Researcher: The target is a GFA family protein from Pseudomonadota: MRYEGGCLCRTVRYVSDAAPINERICHCRLCQRAIGASFNARLLFRIEDVSIEGPVRTYNSSQSLKRGFCPECGTTLFSMRESAGVMGITAGSLDDPGLFKPADHIWTSSRQPWLCLSDGLTEYPEAP

The starting minibinder is: GKKLSKKERKKLKRKIRRKIIRAFFRLQYKVVKKMRKLGASLEEIQAVGKKIDAERRKVLKLVK

Modelled complex:
């Protein structure tokens, strides 16, 4: 499976031929604020399995987590834990949205109140 | 010449593929920046970027 994508303006591009470690939709409030969206749908990869180029800018959400975005158009591309060697690619930045196959929802206790989940996926009120 | 092990061939192939990917992505970045300066629409930029991606995929098939 080849995962390709990038930011809205195409100045940042990425590709991976690896299988993601997991695919998940997070409803926690930190994720909602960090990306400015109702949830964070993302694919987790080992950092070494993703080729990414372009003028990515980062913001340290914590000592162990940094988020990457395109400074030209604002698209959030990833969250990265360098110490764990992993990065989560935002599903919305994929060229083909059909490649994202989430297994579950986490932190559904803070799900946006208007959002009804009816996709049949496992729901965890907090972490699994 | 010297024969590479299976492990060494896999590592070299991965290195070459990464270089090809980087080169095409850097090309796309430069082209997109120029097109923006010339007033191209986002739709036009998307179309050109897709063509560059297709060429990258063709070249990568040569390094299986």
């Amino acid at each position: 499976m080849r995962y390709e994508g990038g930011c809205l303006c195409r100045t940042v591009r990425y590709v991976s031929d690896a299988a993601p470690i997991n695919e998940r939709i997070c409803h926690c409030r930190l994720c909602q604020r960090a990306i400015g969206a109702s949830f964070n749908a993302r694919l987790l990869f080992r950092i070494e399995d993703v080729s990414i180029e372009g003028p990515v800018r980062t913001y340290n959400s914590s000592q162990s987590l940094k988020r990457g975005f395109c400074p030209e158009c604002g698209t959030t591309l990833f969250s990265m834990r360098e110490s764990a060697g992993v990065m989560g690619i935002t599903a919305g930045s994929l060229d083909d949205p059909g490649l994202f196959k989430p297994a579950d929802h986490i932190w559904t206790s803070s799900r946006q109140p208007w959002l009804c989940l009816s996709d049949g996926l496992t729901e965890y009120p907090e972490a699994p | 010449g010297k024969k590479l092990s299976k492990k060494e061939r896999k590592k070299l192939k991965r290195k070459i593929r990464r270089k090809i990917i980087r080169a095409f992505f850097r090309l796309q970045y430069k082209v997109v920046k120029k097109m923006r300066k010339l007033g191209a629409s986002l739709e036009e930029i998307q179309a050109v970027g897709k063509k560059i991606d297709a060429e990258r995929r063709k070249v990568l098939k040569l390094v299986k």

Modeller: All structures and outcomes here are computed predictions, plausible but unverified by measurement.

Researcher: Binder Gln28 hydrogen-bonds to target Arg10 and rests on Arg13, binder Tyr29 lies against target Thr11 and Pro55, and binder Val59 has no steady contact. Any binding penalty from p.Gln28Asn, p.Tyr29Trp and p.Val59Ala?

Modeller: None predicted, and no bonus either, so the starting design remains the template for new mutations. Asn28 leaves Arg13 but bonds to both the backbone and side chain of Arg10, while the larger Trp29 also reaches target Gly54.

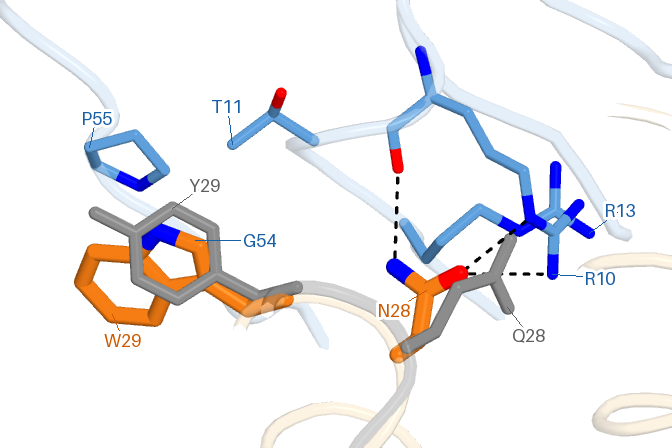
Mutations p.Tyr29Trp and p.Gln28Asn, old side chains gray and new orange, with target Arg10, Thr11, Gly54 and Pro55 in blue. Throughout, dashed lines are the polar contacts of just the one model drawn; the text follows the consensus of the predictions, so the two can differ.

Researcher: Binder Arg36 forms a salt bridge with target Glu72. Should p.Arg36His, paired with p.Tyr29Trp, go into affinity maturation?

Modeller: Yes; the pair is predicted to boost binding and enters the template. His36 trades the bridge for packing and a backbone hydrogen bond at target Cys9, and Trp29 again adds target Gly54. Both rings plausibly fit these loops more closely.

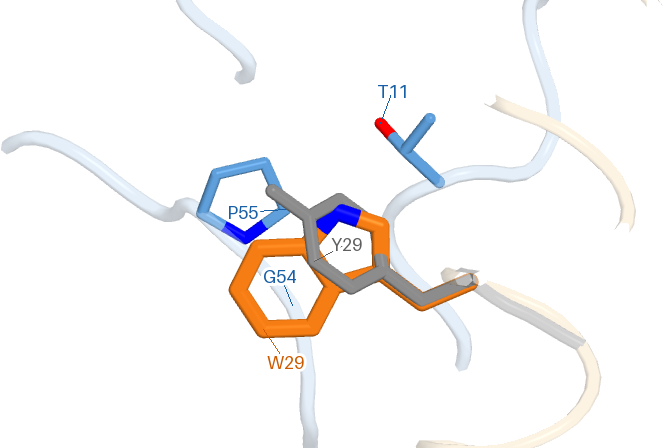
Mutation p.Tyr29Trp with target Thr11, Gly54 and Pro55.

Researcher: Binder Arg56 bridges to target Glu4 but sits near the positive target Arg13. Is p.Arg56Met, with p.Gln28Asn, deleterious to binding?

Modeller: Yes, deleterious in the prediction; the template stands. Asn28 bonds to target Arg10 as before, but Met56 finds no steady partner, so the lost salt bridge may go uncompensated.

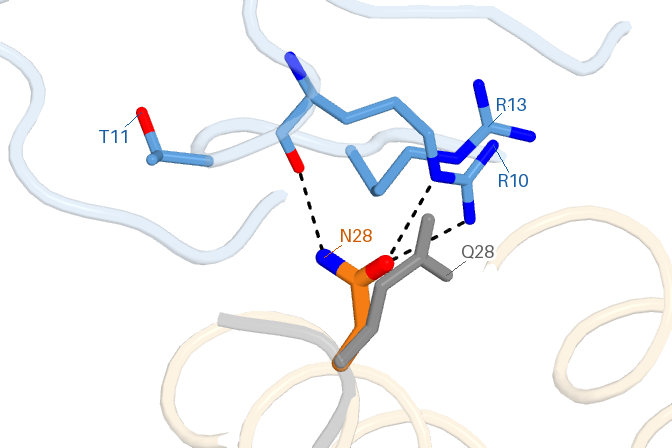
Mutation p.Gln28Asn with target Arg10, Thr11 and Arg13.

Researcher: Binder Gln46 leans on target Arg10, and binder Arg57 pairs with target Glu4 near Arg2. How do p.Gln46Lys and p.Arg57Asn change affinity?

Modeller: They are expected to lower it, so neither is kept. Lys46 only grazes Arg10, perhaps repelled by its charge. Asn57 hydrogen-bonds to Arg2 and Glu4, which may not repay the salt bridge.

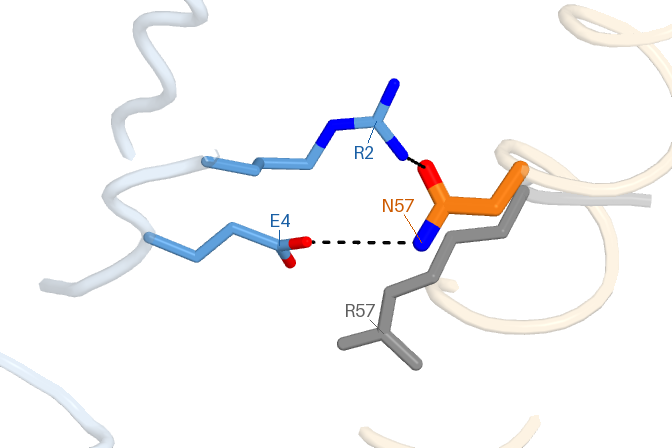
Mutation p.Arg57Asn with target Arg2 and Glu4.

Researcher: Binder Arg26 bridges to target Glu53, binder Trp29 covers target Thr11, Gly54 and Pro55, and binder Leu12 has no lasting contact. Any penalty from p.Leu12Ala, p.Arg26Lys and p.Trp29Arg?

Modeller: Yes, a predicted penalty, leaving the template unchanged. Lys26 merely rests against Glu53, while Arg29 takes over the bridge and loses Gly54. A broad ring probably suits that loop better than a flexible, charged chain.

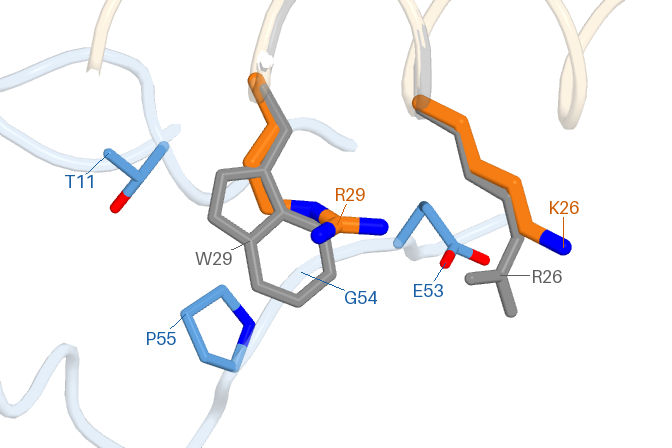
Mutations p.Trp29Arg and p.Arg26Lys with target Thr11, Glu53, Gly54 and Pro55.

Researcher: Binder Arg18 hydrogen-bonds to the backbone of target Glu48, while binder Gln28 and Arg56 hold target Arg10 and Glu4. Should p.Arg18Tyr, p.Gln28Glu and p.Arg56Ala go forward?

Modeller: No; they are predicted to undermine binding severely. The binder cannot be placed reliably, so no new contacts explain this. Disturbing several polar anchors together may be too much.

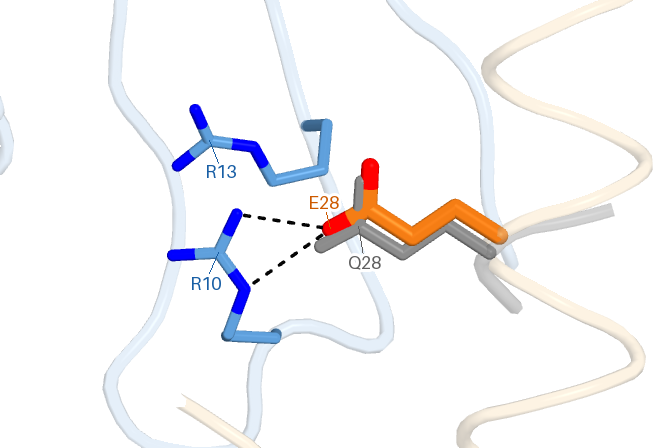
Mutation p.Gln28Glu with target Arg10 and Arg13.

Researcher: Binder Phe25 lies across target strand residues Arg13, Tyr14, Val15 and Glu53. Is p.Phe25Leu deleterious alongside p.Gln46Glu and p.Arg56Lys?

Modeller: Yes, strongly so in the model, and all are dropped. Leu25 exchanges Tyr14 for target Ser51, Glu46 hardly reaches target Arg10, and Lys56 keeps the bridge to target Glu4 while touching Met1. These modest shifts don't explain so large a loss.

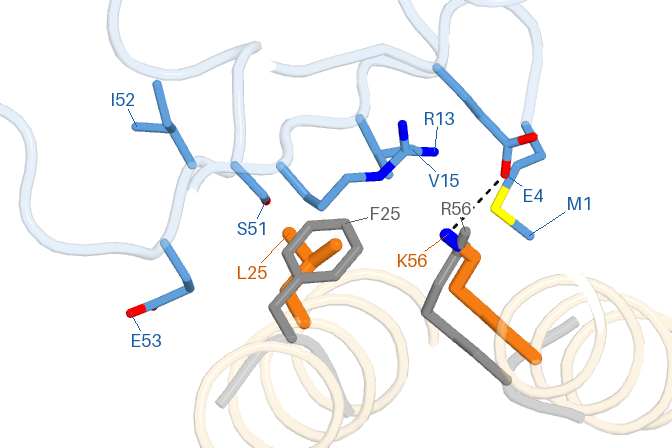
Mutations p.Phe25Leu and p.Arg56Lys with target Met1, Glu4, Arg13, Val15 and Glu53.

Researcher: With binder Phe25 still on those strands and Gln28 on target Arg10 and Arg13, how do p.Phe25Leu, p.Gln28Asn and p.Val59Ala change affinity?

Modeller: They raise predicted affinity, giving a new template. Leu25 contacts target Arg13, Val15, Ser51, Ile52 and Glu53; Asn28 adds its bond to the Arg10 backbone; Ala59 has no steady partner. Packing and hydrogen bonding may cooperate here, since each mutation also appears in designs that bring no gain.

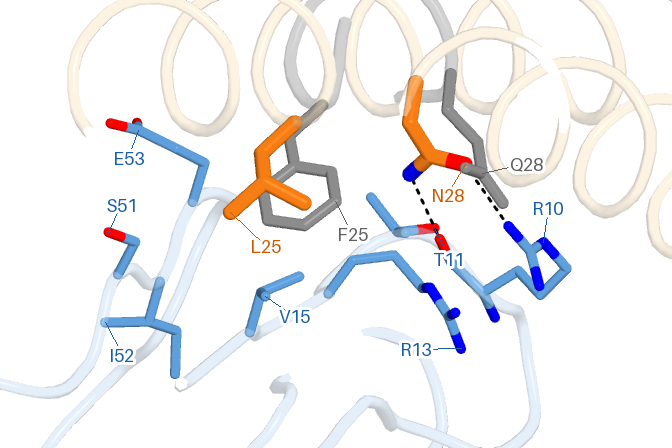
Mutations p.Phe25Leu and p.Gln28Asn with target Arg10, Arg13, Val15, Ser51 and Glu53.

Researcher: Binder Arg22 grazes target Glu53, binder Phe24 has no stable contact, and binder Arg56 now also touches target Val15. Any penalty from p.Arg22Ile, p.Phe24Tyr and p.Arg56Met?

Modeller: Neither penalty nor bonus is computed, so the template stays. Ile22 and Tyr24 add little contact. Met56 settles against target Glu4 and Val15, which may offset the missing salt bridge.

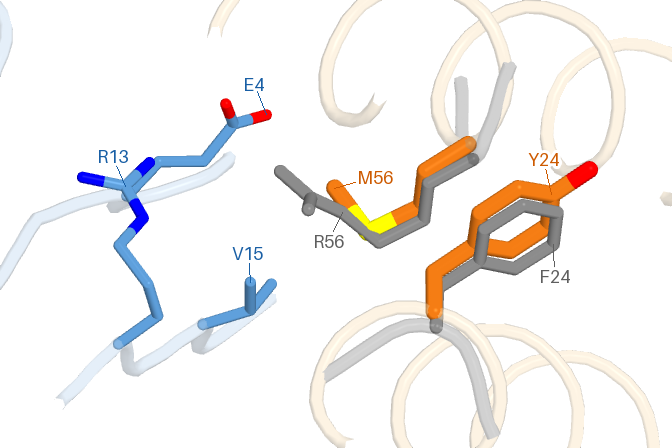
Mutations p.Arg56Met and p.Phe24Tyr with target Glu4, Arg13 and Val15.

Researcher: Binder Leu60, a helical turn beyond Arg56, has no steady contact. Should p.Arg56Lys and p.Leu60Thr go into maturation?

Modeller: No; they seem to undermine modelled binding. Lys56 keeps arginine's partners, and Thr60 gains a hydrogen bond to target Arg2, so the contacts leave the decline unexplained.

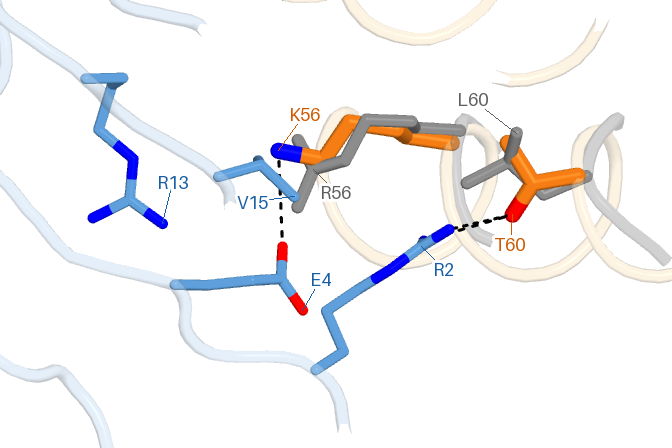
Mutations p.Arg56Lys and p.Leu60Thr with target Arg2, Glu4, Arg13 and Val15.

Researcher: Binder Arg18 and Arg26 still engage the target's Glu48 backbone and Glu53 side chain. Are p.Arg18Trp and p.Arg26Asn deleterious?

Modeller: Yes, predicted binding weakens, and neither is adopted. Trp18 rests on target Ser51 without the backbone bond, and Asn26 touches Glu53 without a salt bridge. This acidic stretch likely prefers positive partners.

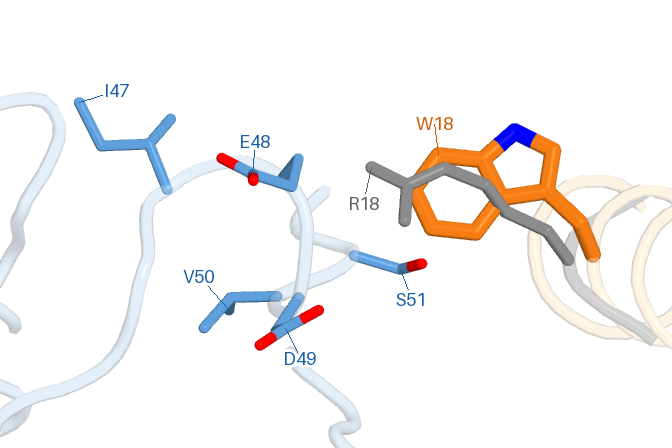
Mutation p.Arg18Trp with target Glu48, Asp49 and Ser51.

Researcher: Binder Arg17 bridges to target Asp17 but lies near target Arg2, and binder Leu38 has no lasting contact. How do p.Arg17Asn and p.Leu38Ala, with p.Arg56Met, change affinity?

Modeller: They are expected to raise it, and this design becomes the template. Asn17 and Ala38 make no steady contact, Met56 lies on target Val15, and binder Arg18 takes over the Asp17 bridge. Less repulsion near target Arg2 and Arg13 may help, though no mutation is isolated.

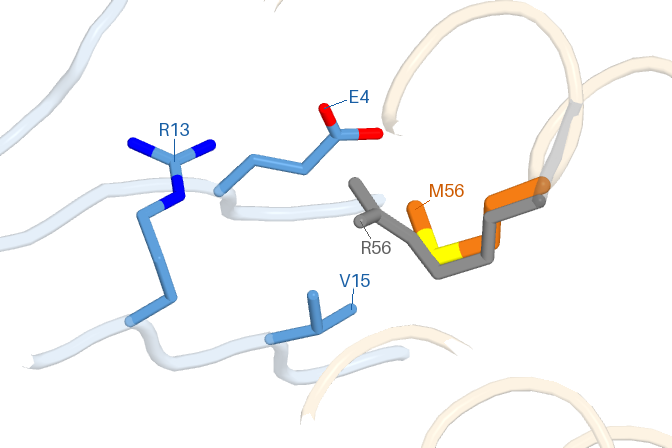
Mutation p.Arg56Met with target Glu4, Arg13 and Val15.

Researcher: Binder Leu25 covers the strands around target Val15, and binder Ile45 flanks target Arg10. Any penalty from p.Leu25Ser and p.Ile45Ser?

Modeller: Yes, a heavy predicted penalty; the template holds. No dependable bound arrangement emerges. Small, polar serines probably cannot replace the hydrophobic packing at one or both sites.

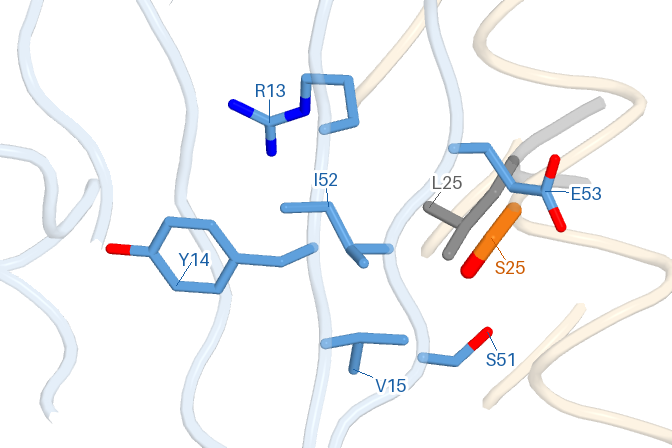
Mutation p.Leu25Ser with target Arg13, Tyr14, Val15, Ser51 and Glu53.

Researcher: Binder Gln46 now only brushes target Leu8 and Arg10, while binder Met56 sits on target Val15. Should p.Gln46Val and p.Met56Val go forward?

Modeller: No; computed binding falls sharply. Val46 meets Arg10, but Val56 loses Val15, and Arg10 loses its side-chain bond to binder Asn28 and its packing with binder Ile45. Valine may be too short at 56, and its branching generally suits helices poorly.

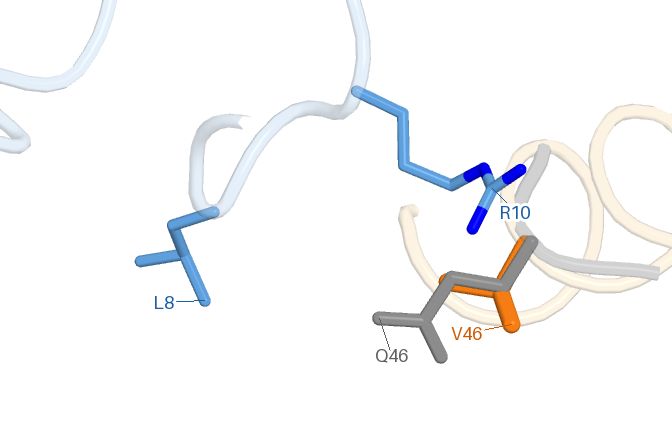
Mutation p.Gln46Val with target Leu8 and Arg10.

Researcher: Binder Asn28, Ile45 and Asp53 surround target Arg10, with Asp53 bridging to both it and target Arg13. Are p.Asn28Tyr, p.Ile45Leu and p.Asp53Thr deleterious?

Modeller: Yes, severely by prediction, so they are discarded. The binder's placement becomes uncertain. Threonine cannot balance those arginines' charge, and tyrosine may crowd the site.

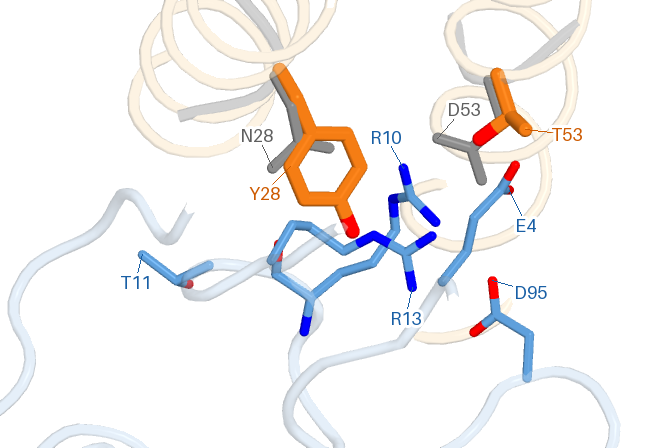
Mutations p.Asp53Thr and p.Asn28Tyr, overlaid on the template's pose, with target Glu4, Arg10, Arg13 and Asp95.

Researcher: Binder Arg22 skims target Ser51 and Glu53, binder Asn28 grips target Arg10, and binder Trp29 covers target Gly54 and Pro55. How do p.Arg22Thr, p.Asn28Tyr and p.Trp29His change affinity?

Modeller: They greatly lower predicted affinity; the template is retained. Thr22 stays peripheral, and His29 bonds to the target Thr11 backbone but loses Pro55. Tyr28 still bonds to Arg10, though not its backbone, and binder Gly49 loses its own bond to Arg10, suggesting that the bulky ring disturbs this network.

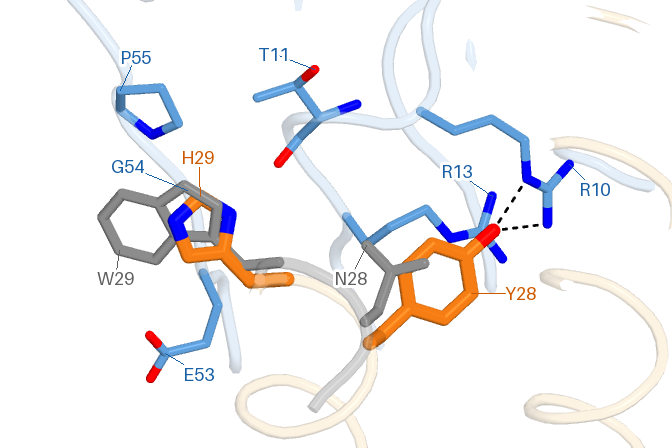
Mutations p.Trp29His and p.Asn28Tyr with target Arg10, Thr11, Arg13, Gly54 and Pro55.

Researcher: Binder Val32 touches target Arg10 and Thr11, binder His36 holds target Cys9, and binder Gly49 bonds to Arg10 through its backbone. Any penalty from p.Val32Tyr, p.His36Ile and p.Gly49Asp?

Modeller: Yes, a large one is predicted, and none is kept. No trustworthy complex results. Larger residues at 32 and 49 may crowd Arg10, and isoleucine's side chain cannot make histidine's hydrogen bond.

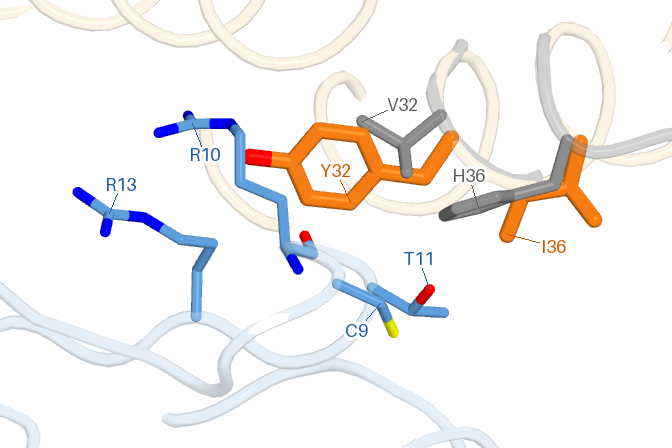
Mutations p.Val32Tyr and p.His36Ile, overlaid on the template's pose, with target Cys9, Arg10, Thr11 and Arg13.

Researcher: Which design is best overall?

Modeller: The template carrying p.Arg17Asn, p.Phe25Leu, p.Gln28Asn, p.Tyr29Trp, p.Arg36His, p.Leu38Ala, p.Arg56Met and p.Val59Ala. It has a confidently modelled interface and is predicted to bind far better than the start: GKKLSKKERKKLKRKINRKIIRAFLRLNWKVVKKMHKAGASLEEIQAVGKKIDAEMRKALKLVK

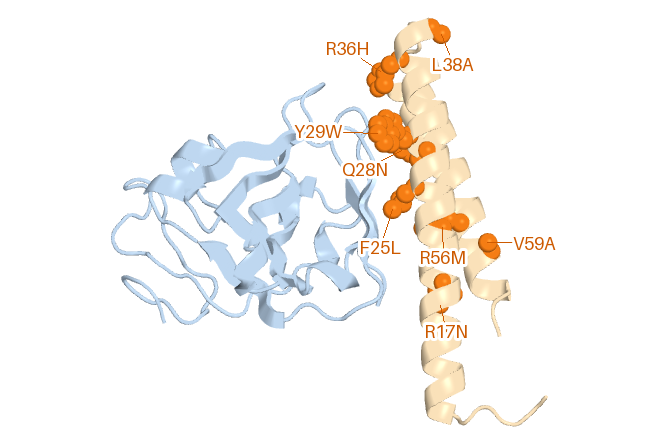
The final complex, target pale blue and binder pale orange, with side chains that differ from the start as orange spheres.

Researcher: What does this target want from a binder?

Modeller: The predictions favor enclosing target Arg10 between both binder helices: hydrogen bonds from a compact Asn28 and the Gly49 backbone, hydrophobic packing from Val32 and Ile45, and negative charge from Asp53. Around target Val15, they favor nonpolar binder residues Ile21, Leu25 and Met56. Rings suit the loops, with binder Trp29 on target Gly54 and Pro55, and binder His36 on target Cys9. Binder Arg18, Arg26 and Arg57 supply positive partners for target Asp17, Glu53 and Glu4, respectively.

Because mutations come in groups, single-position lessons remain inferences. Still, the predictions argue against removing those arginines or binder Asp53, adding bulk at 28, 32 or 49, and replacing the hydrophobic contacts at 25 and 45 with small polar residues.